The target is a DUF7352 domain-containing protein from Deinococcus cavernae.

Target sequence: MPHILTEHPLNLDEPTQLRLPSGARVVNITVQHKNGAQTPILVVRSDRQERRSSVPRTFILVTPGQDVPEAAKYLGLLSAPWLHRHVLEVM

Starting antibody Fv, numbered sequentially along each chain: VH: EVQLVQSGAEVKEPGSSVKVSCKASGGTFSDYPISWVRQAPGQGLEWMGVILPKKGYTNYAQKFQGRVTITADESTTTVYMELSSLRSDDTALYYCARGLGEFLEYYPPGDGFDPWGQGTLVTVSS VL: AIRMTQSPSSLSASVGDRVTITCRASQSYYIKVNWYQQKPGKAPKVLIYGTSNLQSGVPSRFSGSGSGTDFTLTISRLQPEDFATYYCQQTRDGKTSFGGGTKVEIK

Every structure and binding outcome here is a prediction from a modeled interface, not a measurement.

## Mutant 1

Changing light tyrosine 29 to histidine and tyrosine 30 to tryptophan gives a mutant that scores above the starting design and becomes the incumbent. Light position 29 rests against target Gln66 either way, but position 30 moves from target Gly65 and Gln66 to Thr63, Pro64 and His84. The larger ring plausibly bridges these two stretches of the target, although neither mutation is tested alone. Heavy Leu52 also gains contact with target Pro81.

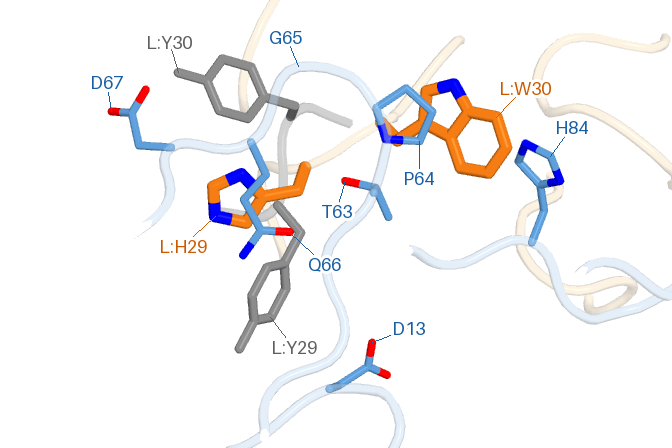
Light tyrosine 29 to histidine and tyrosine 30 to tryptophan, with old side chains gray, new ones orange, and target residues including Thr63, Pro64, Gln66 and His84 blue. The close-ups each come from a single predicted structure, whose polar contacts are dashed; only those that persist from model to model count as bonds in the text.

## Mutant 2

With heavy tyrosine 57 to isoleucine and asparagine 59 to leucine, the design scores above the incumbent and replaces it. Heavy Ile57 keeps target His33 and Trp82 while giving up Pro81. Heavy Leu59 keeps target Trp82 and adds Ala37 and Gln38, suggesting that a nonpolar side chain suits this patch. Nearby, heavy Thr58 and Tyr60 gain hydrogen bonds to the backbone of target Gly36.

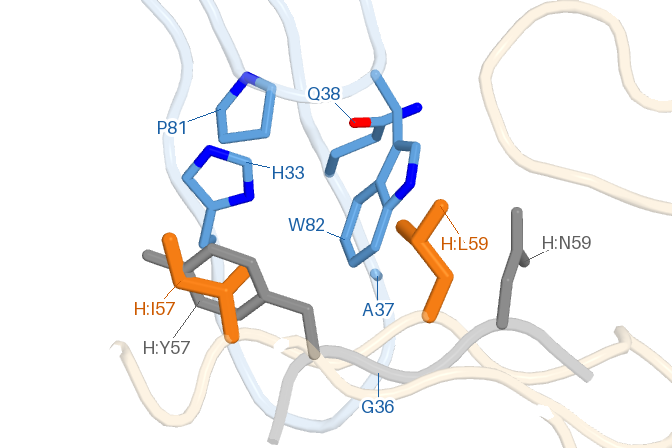
Heavy tyrosine 57 to isoleucine and asparagine 59 to leucine, beside target His33, Ala37, Gln38 and Trp82.

## Mutant 3

Mutating heavy isoleucine 51 and leucine 52 both to tyrosine yields a design that scores far below the incumbent. No reliable complex emerges. Heavy Ile51 only grazes the target, whereas Leu52 lies against target Pro81 and Trp82, so the bulky rings may crowd that site or distort their own loop.

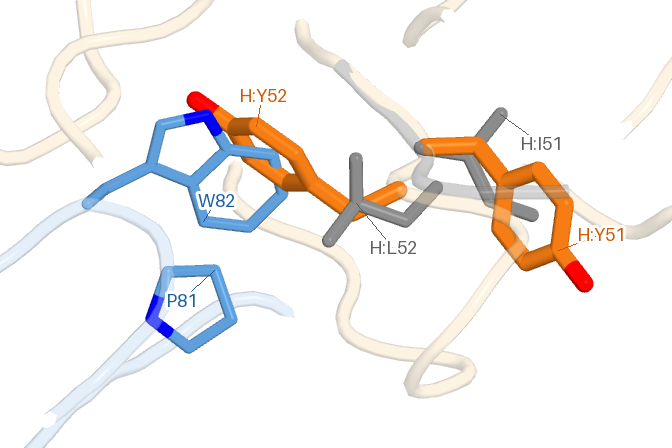
Heavy isoleucine 51 and leucine 52 to tyrosine, overlaid on the incumbent's pose near target Pro81 and Trp82.

## Mutant 4

Heavy threonine 58 to glycine, paired with glycine 101 to threonine, scores about level with the incumbent, which stays. Heavy position 58 loses its hydrogen bond to target Gly36, and position 101 makes no lasting contact in either form. That bond appears dispensable.

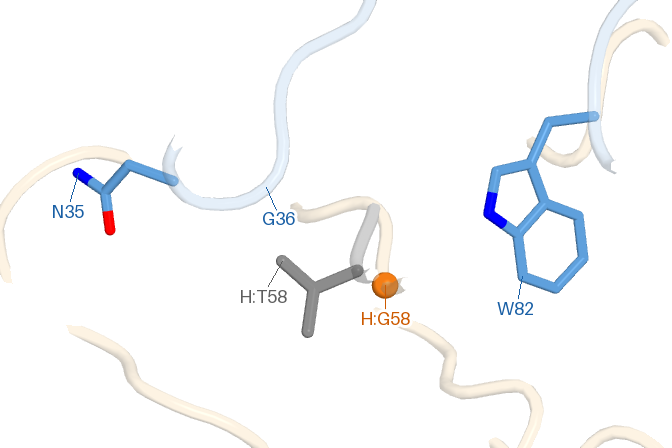
Heavy threonine 58 to glycine, near target Asn35, Gly36 and Trp82.

## Mutant 5

Returning light histidine 29 and tryptophan 30 to tyrosine produces a mutant that scores below the incumbent. Light position 29 still meets target Gln66, but Tyr30 settles on target Pro64 and Gly65, leaving Thr63 and His84. This supports the idea that tryptophan's reach matters.

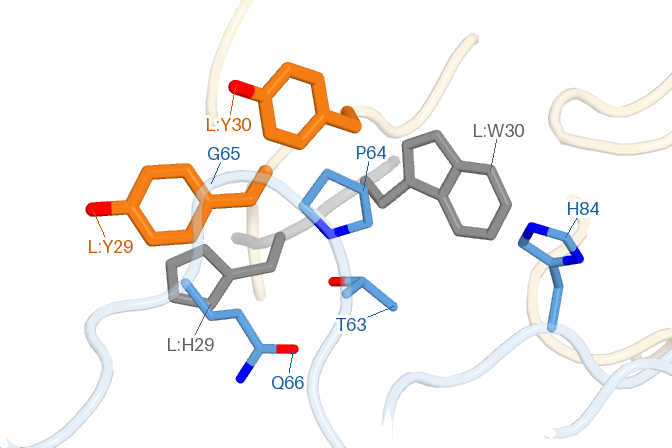
Light histidine 29 and tryptophan 30 to tyrosine, with target Thr63, Pro64, Gln66 and His84.

## Mutant 6

This mutant combines heavy leucine 52 to isoleucine, leucine 59 to alanine and tyrosine 107 to phenylalanine with light aspartate 93 to tyrosine. It scores far below the incumbent, and its placement is uncertain. Tyrosine cannot reproduce the salt bridge from light Asp93 to target Arg85, and all three heavy mutations alter residues that touch target Trp82. Any of these could contribute.

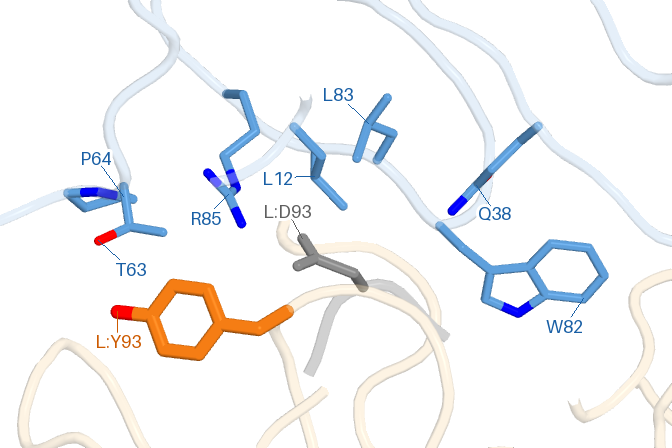
Light aspartate 93 to tyrosine, overlaid on the incumbent's pose near target Leu12, Gln38, Leu83 and Arg85.

## Mutant 7

Heavy isoleucine 57 to serine, tyrosine 106 to tryptophan and tyrosine 107 to histidine accompany light arginine 92 to isoleucine. Together they score far below the incumbent. Heavy Trp106 retains target His84, but positions 57 and 107 both leave target Trp82, and the latter loses its backbone hydrogen bond with target Pro81. The salt bridge from light Arg92 to target Asp13 also disappears, so the cost may be shared.

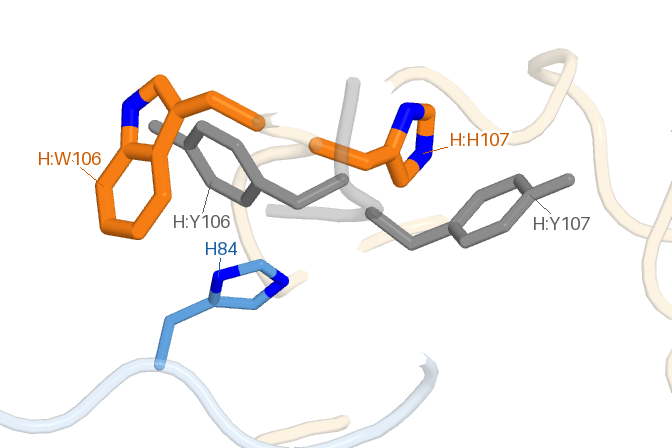
Heavy tyrosine 106 to tryptophan and tyrosine 107 to histidine near target His84, with the incumbent overlaid on the new pose.

## Mutant 8

A design carrying heavy isoleucine 57 to aspartate and light tryptophan 30 to tyrosine scores below the incumbent. Heavy Asp57 trades target His33 for Pro81 and stays against Trp82, probably a poor setting for a charge. Light Tyr30 hydrogen-bonds to the backbone of target Pro64 but again misses His84.

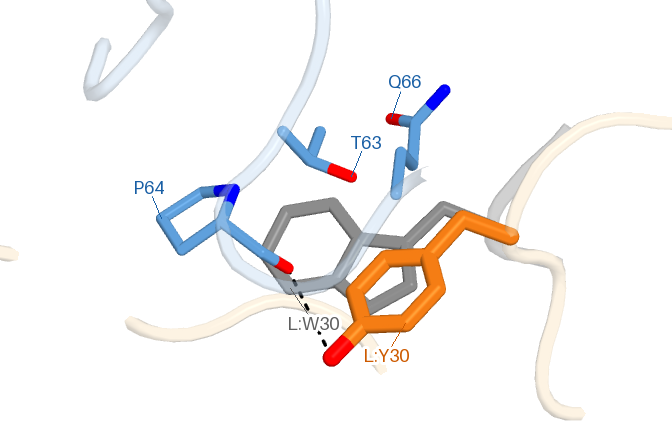
Light tryptophan 30 to tyrosine near target Thr63, Pro64 and Gln66, with the incumbent overlaid on the new pose.

## Mutant 9

Heavy glutamate 105 to aspartate and light glycine 94 to serine together score far below the incumbent. Heavy position 105 remains peripheral. Light Ser94 gains packing and a backbone hydrogen bond with target Trp82, yet light Asp93 loses its hydrogen bond to target Gln38 and its contact with Leu83. The added side chain may displace its neighbor.

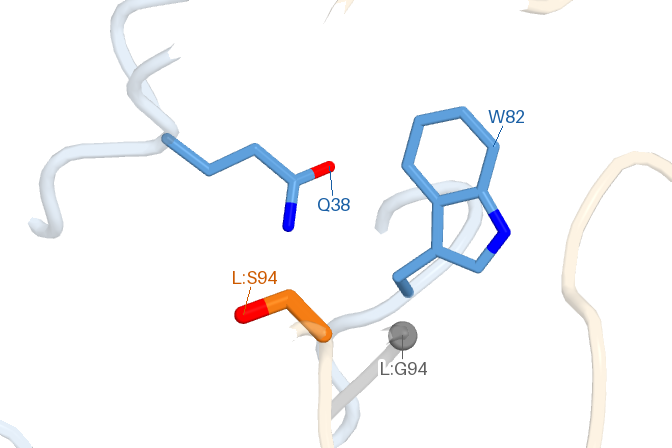
Light glycine 94 to serine, beside target Gln38 and Trp82.

## Mutant 10

After heavy leucine 52 to valine and light tryptophan 30 to asparagine, the design scores far below the incumbent. It has no dependable pose. Both side chains shrink, which may uncover target Pro81 and Trp82 at one site and Thr63, Pro64 and His84 at the other.

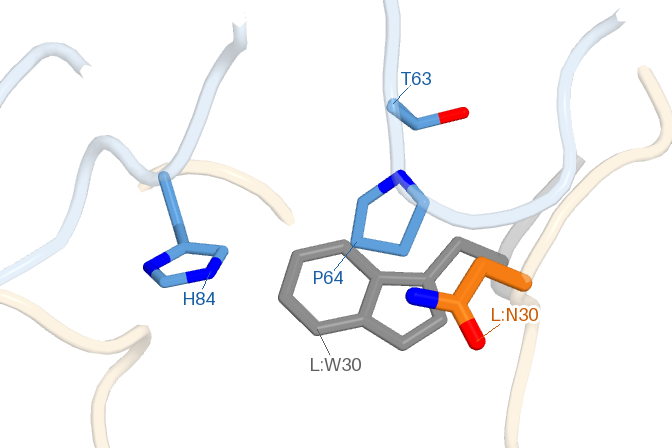
Light tryptophan 30 to asparagine, overlaid on the incumbent's pose near target Thr63, Pro64 and His84.

## Mutant 11

The pairing of heavy leucine 59 to phenylalanine with tyrosine 107 to arginine scores far below the incumbent. The new contacts cannot be assigned reliably. Both original residues touch target Trp82, where a rigid ring might not fit and a charge could be costly to bury.

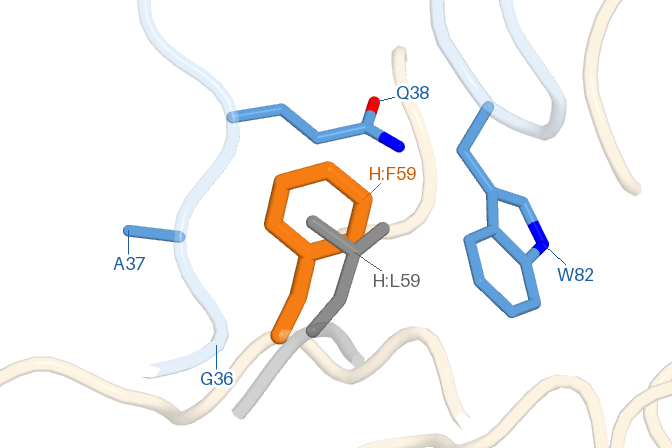
Heavy leucine 59 to phenylalanine, with target Gly36, Ala37, Gln38 and Trp82.

## Mutant 12

The heavy chain takes threonine 58 to glycine, glutamate 102 to arginine, phenylalanine 103 to methionine and glutamate 105 to aspartate. The result scores above the incumbent, and all four mutations carry forward. Where heavy Phe103 only brushes target Pro81, flexible Met103 lies against both Pro81 and Trp82. Target Trp82 also gains heavy Pro33 and a backbone hydrogen bond with light Gly94, while losing packing from heavy Ile57. The other three mutated residues make little or no contact, so methionine is a plausible cause, though it is not isolated.

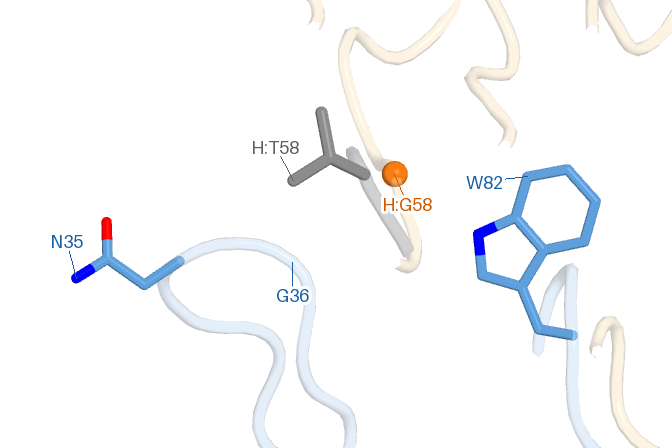
Heavy threonine 58 to glycine, beside target Asn35, Gly36 and Trp82.

## Mutant 13

With heavy leucine 59 to glutamate and light tryptophan 30 to phenylalanine, the mutant scores far below the new incumbent. No trustworthy pose is found. Glutamate would bring charge to the patch at target Ala37, Gln38 and Trp82, and phenylalanine may be too small to span target Thr63, Pro64 and His84.

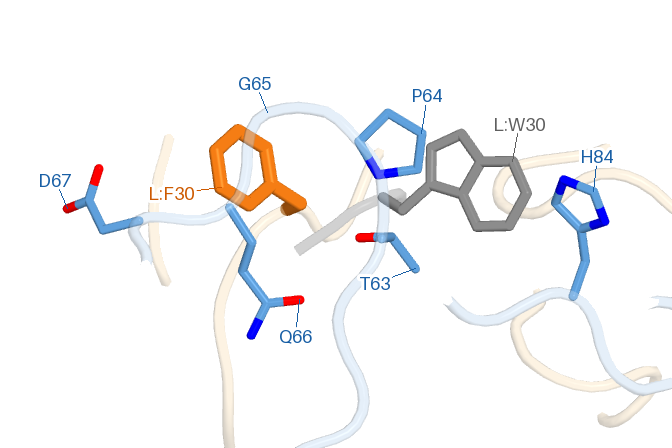
Light tryptophan 30 to phenylalanine, near target Thr63, Pro64, Gln66 and His84.

## Mutant 14

Heavy proline 33 to lysine, tyrosine 106 to leucine and tyrosine 107 to valine join light aspartate 93 to glutamate. The combination scores far below the incumbent. Heavy Lys33 scarcely reaches target Trp82, and both tyrosine replacements lose steady contact. Light Glu93 keeps the salt bridge to target Arg85 but not the contacts with Leu12, Gln38 and Leu83, suggesting that length matters as well as charge.

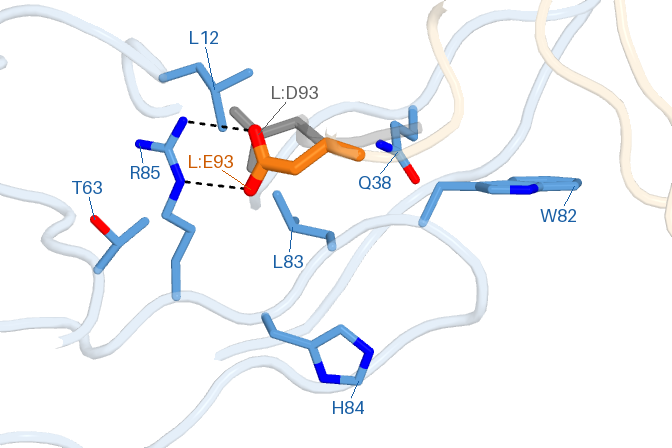
Light aspartate 93 to glutamate, with target Leu12, Gln38, Leu83 and Arg85.

## Mutant 15

Changing heavy aspartate 105 to tyrosine and light glycine 94 to valine leaves the design scoring far below the incumbent. Heavy position 105 still only skims the target. Light Val94 presses against target Trp82 but loses the backbone hydrogen bond, while light Asp93 lets go of target Leu12 and Gln38. As with serine, a side chain here seems to unsettle the loop, although both mutants also alter heavy position 105.

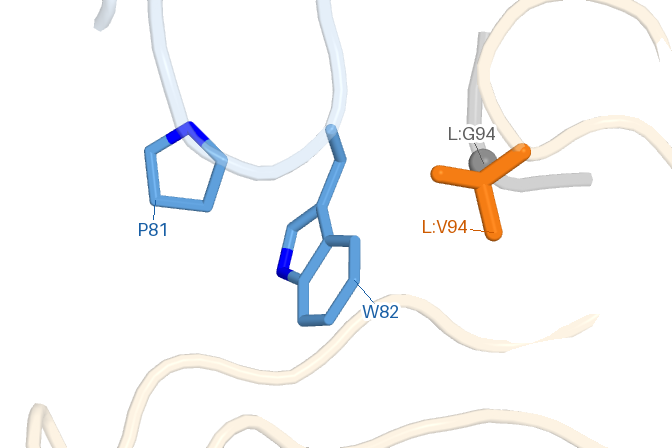
Light glycine 94 to valine, beside target Pro81 and Trp82.

## The final design

Mutant 12, which inherits the mutations of mutants 1 and 2, is the best overall. It scores far above the starting design, and its interface is predicted with confidence.

Final sequence: VH: EVQLVQSGAEVKEPGSSVKVSCKASGGTFSDYPISWVRQAPGQGLEWMGVILPKKGIGLYAQKFQGRVTITADESTTTVYMELSSLRSDDTALYYCARGLGRMLDYYPPGDGFDPWGQGTLVTVSS VL: AIRMTQSPSSLSASVGDRVTITCRASQSHWIKVNWYQQKPGKAPKVLIYGTSNLQSGVPSRFSGSGSGTDFTLTISRLQPEDFATYYCQQTRDGKTSFGGGTKVEIK

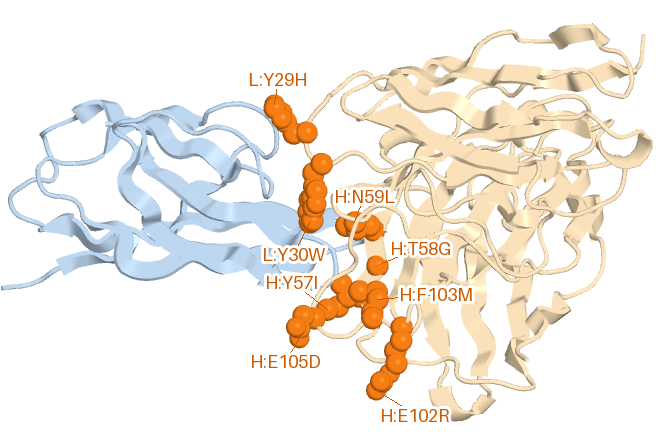
The final complex, with the target pale blue, the binder pale orange and side chains that differ from the start as orange spheres.

The predictions favor a largely nonpolar cradle for target Pro81 and Trp82, built from heavy Pro33, Val50, Leu52, Leu59, Met103 and Tyr107. Heavy Ile57 covers target His33 and heavy Tyr106 covers target His84. Backbone hydrogen bonds link heavy Tyr60 to target Gly36 and heavy Tyr107 to target Pro81.

On the light chain, they favor the broad ring of Trp30 across target Thr63, Pro64 and His84, a positive Arg92 opposite target Asp13, a short, negative Asp93 opposite target Arg85, and glycine at position 94.

Because the mutations come in groups, each preference is an inference. On that basis, the predictions argue against charged residues in the cradle, aromatic rings at heavy positions 52 and 59, smaller residues at light position 30, removal of either salt bridge, and added bulk at light position 94.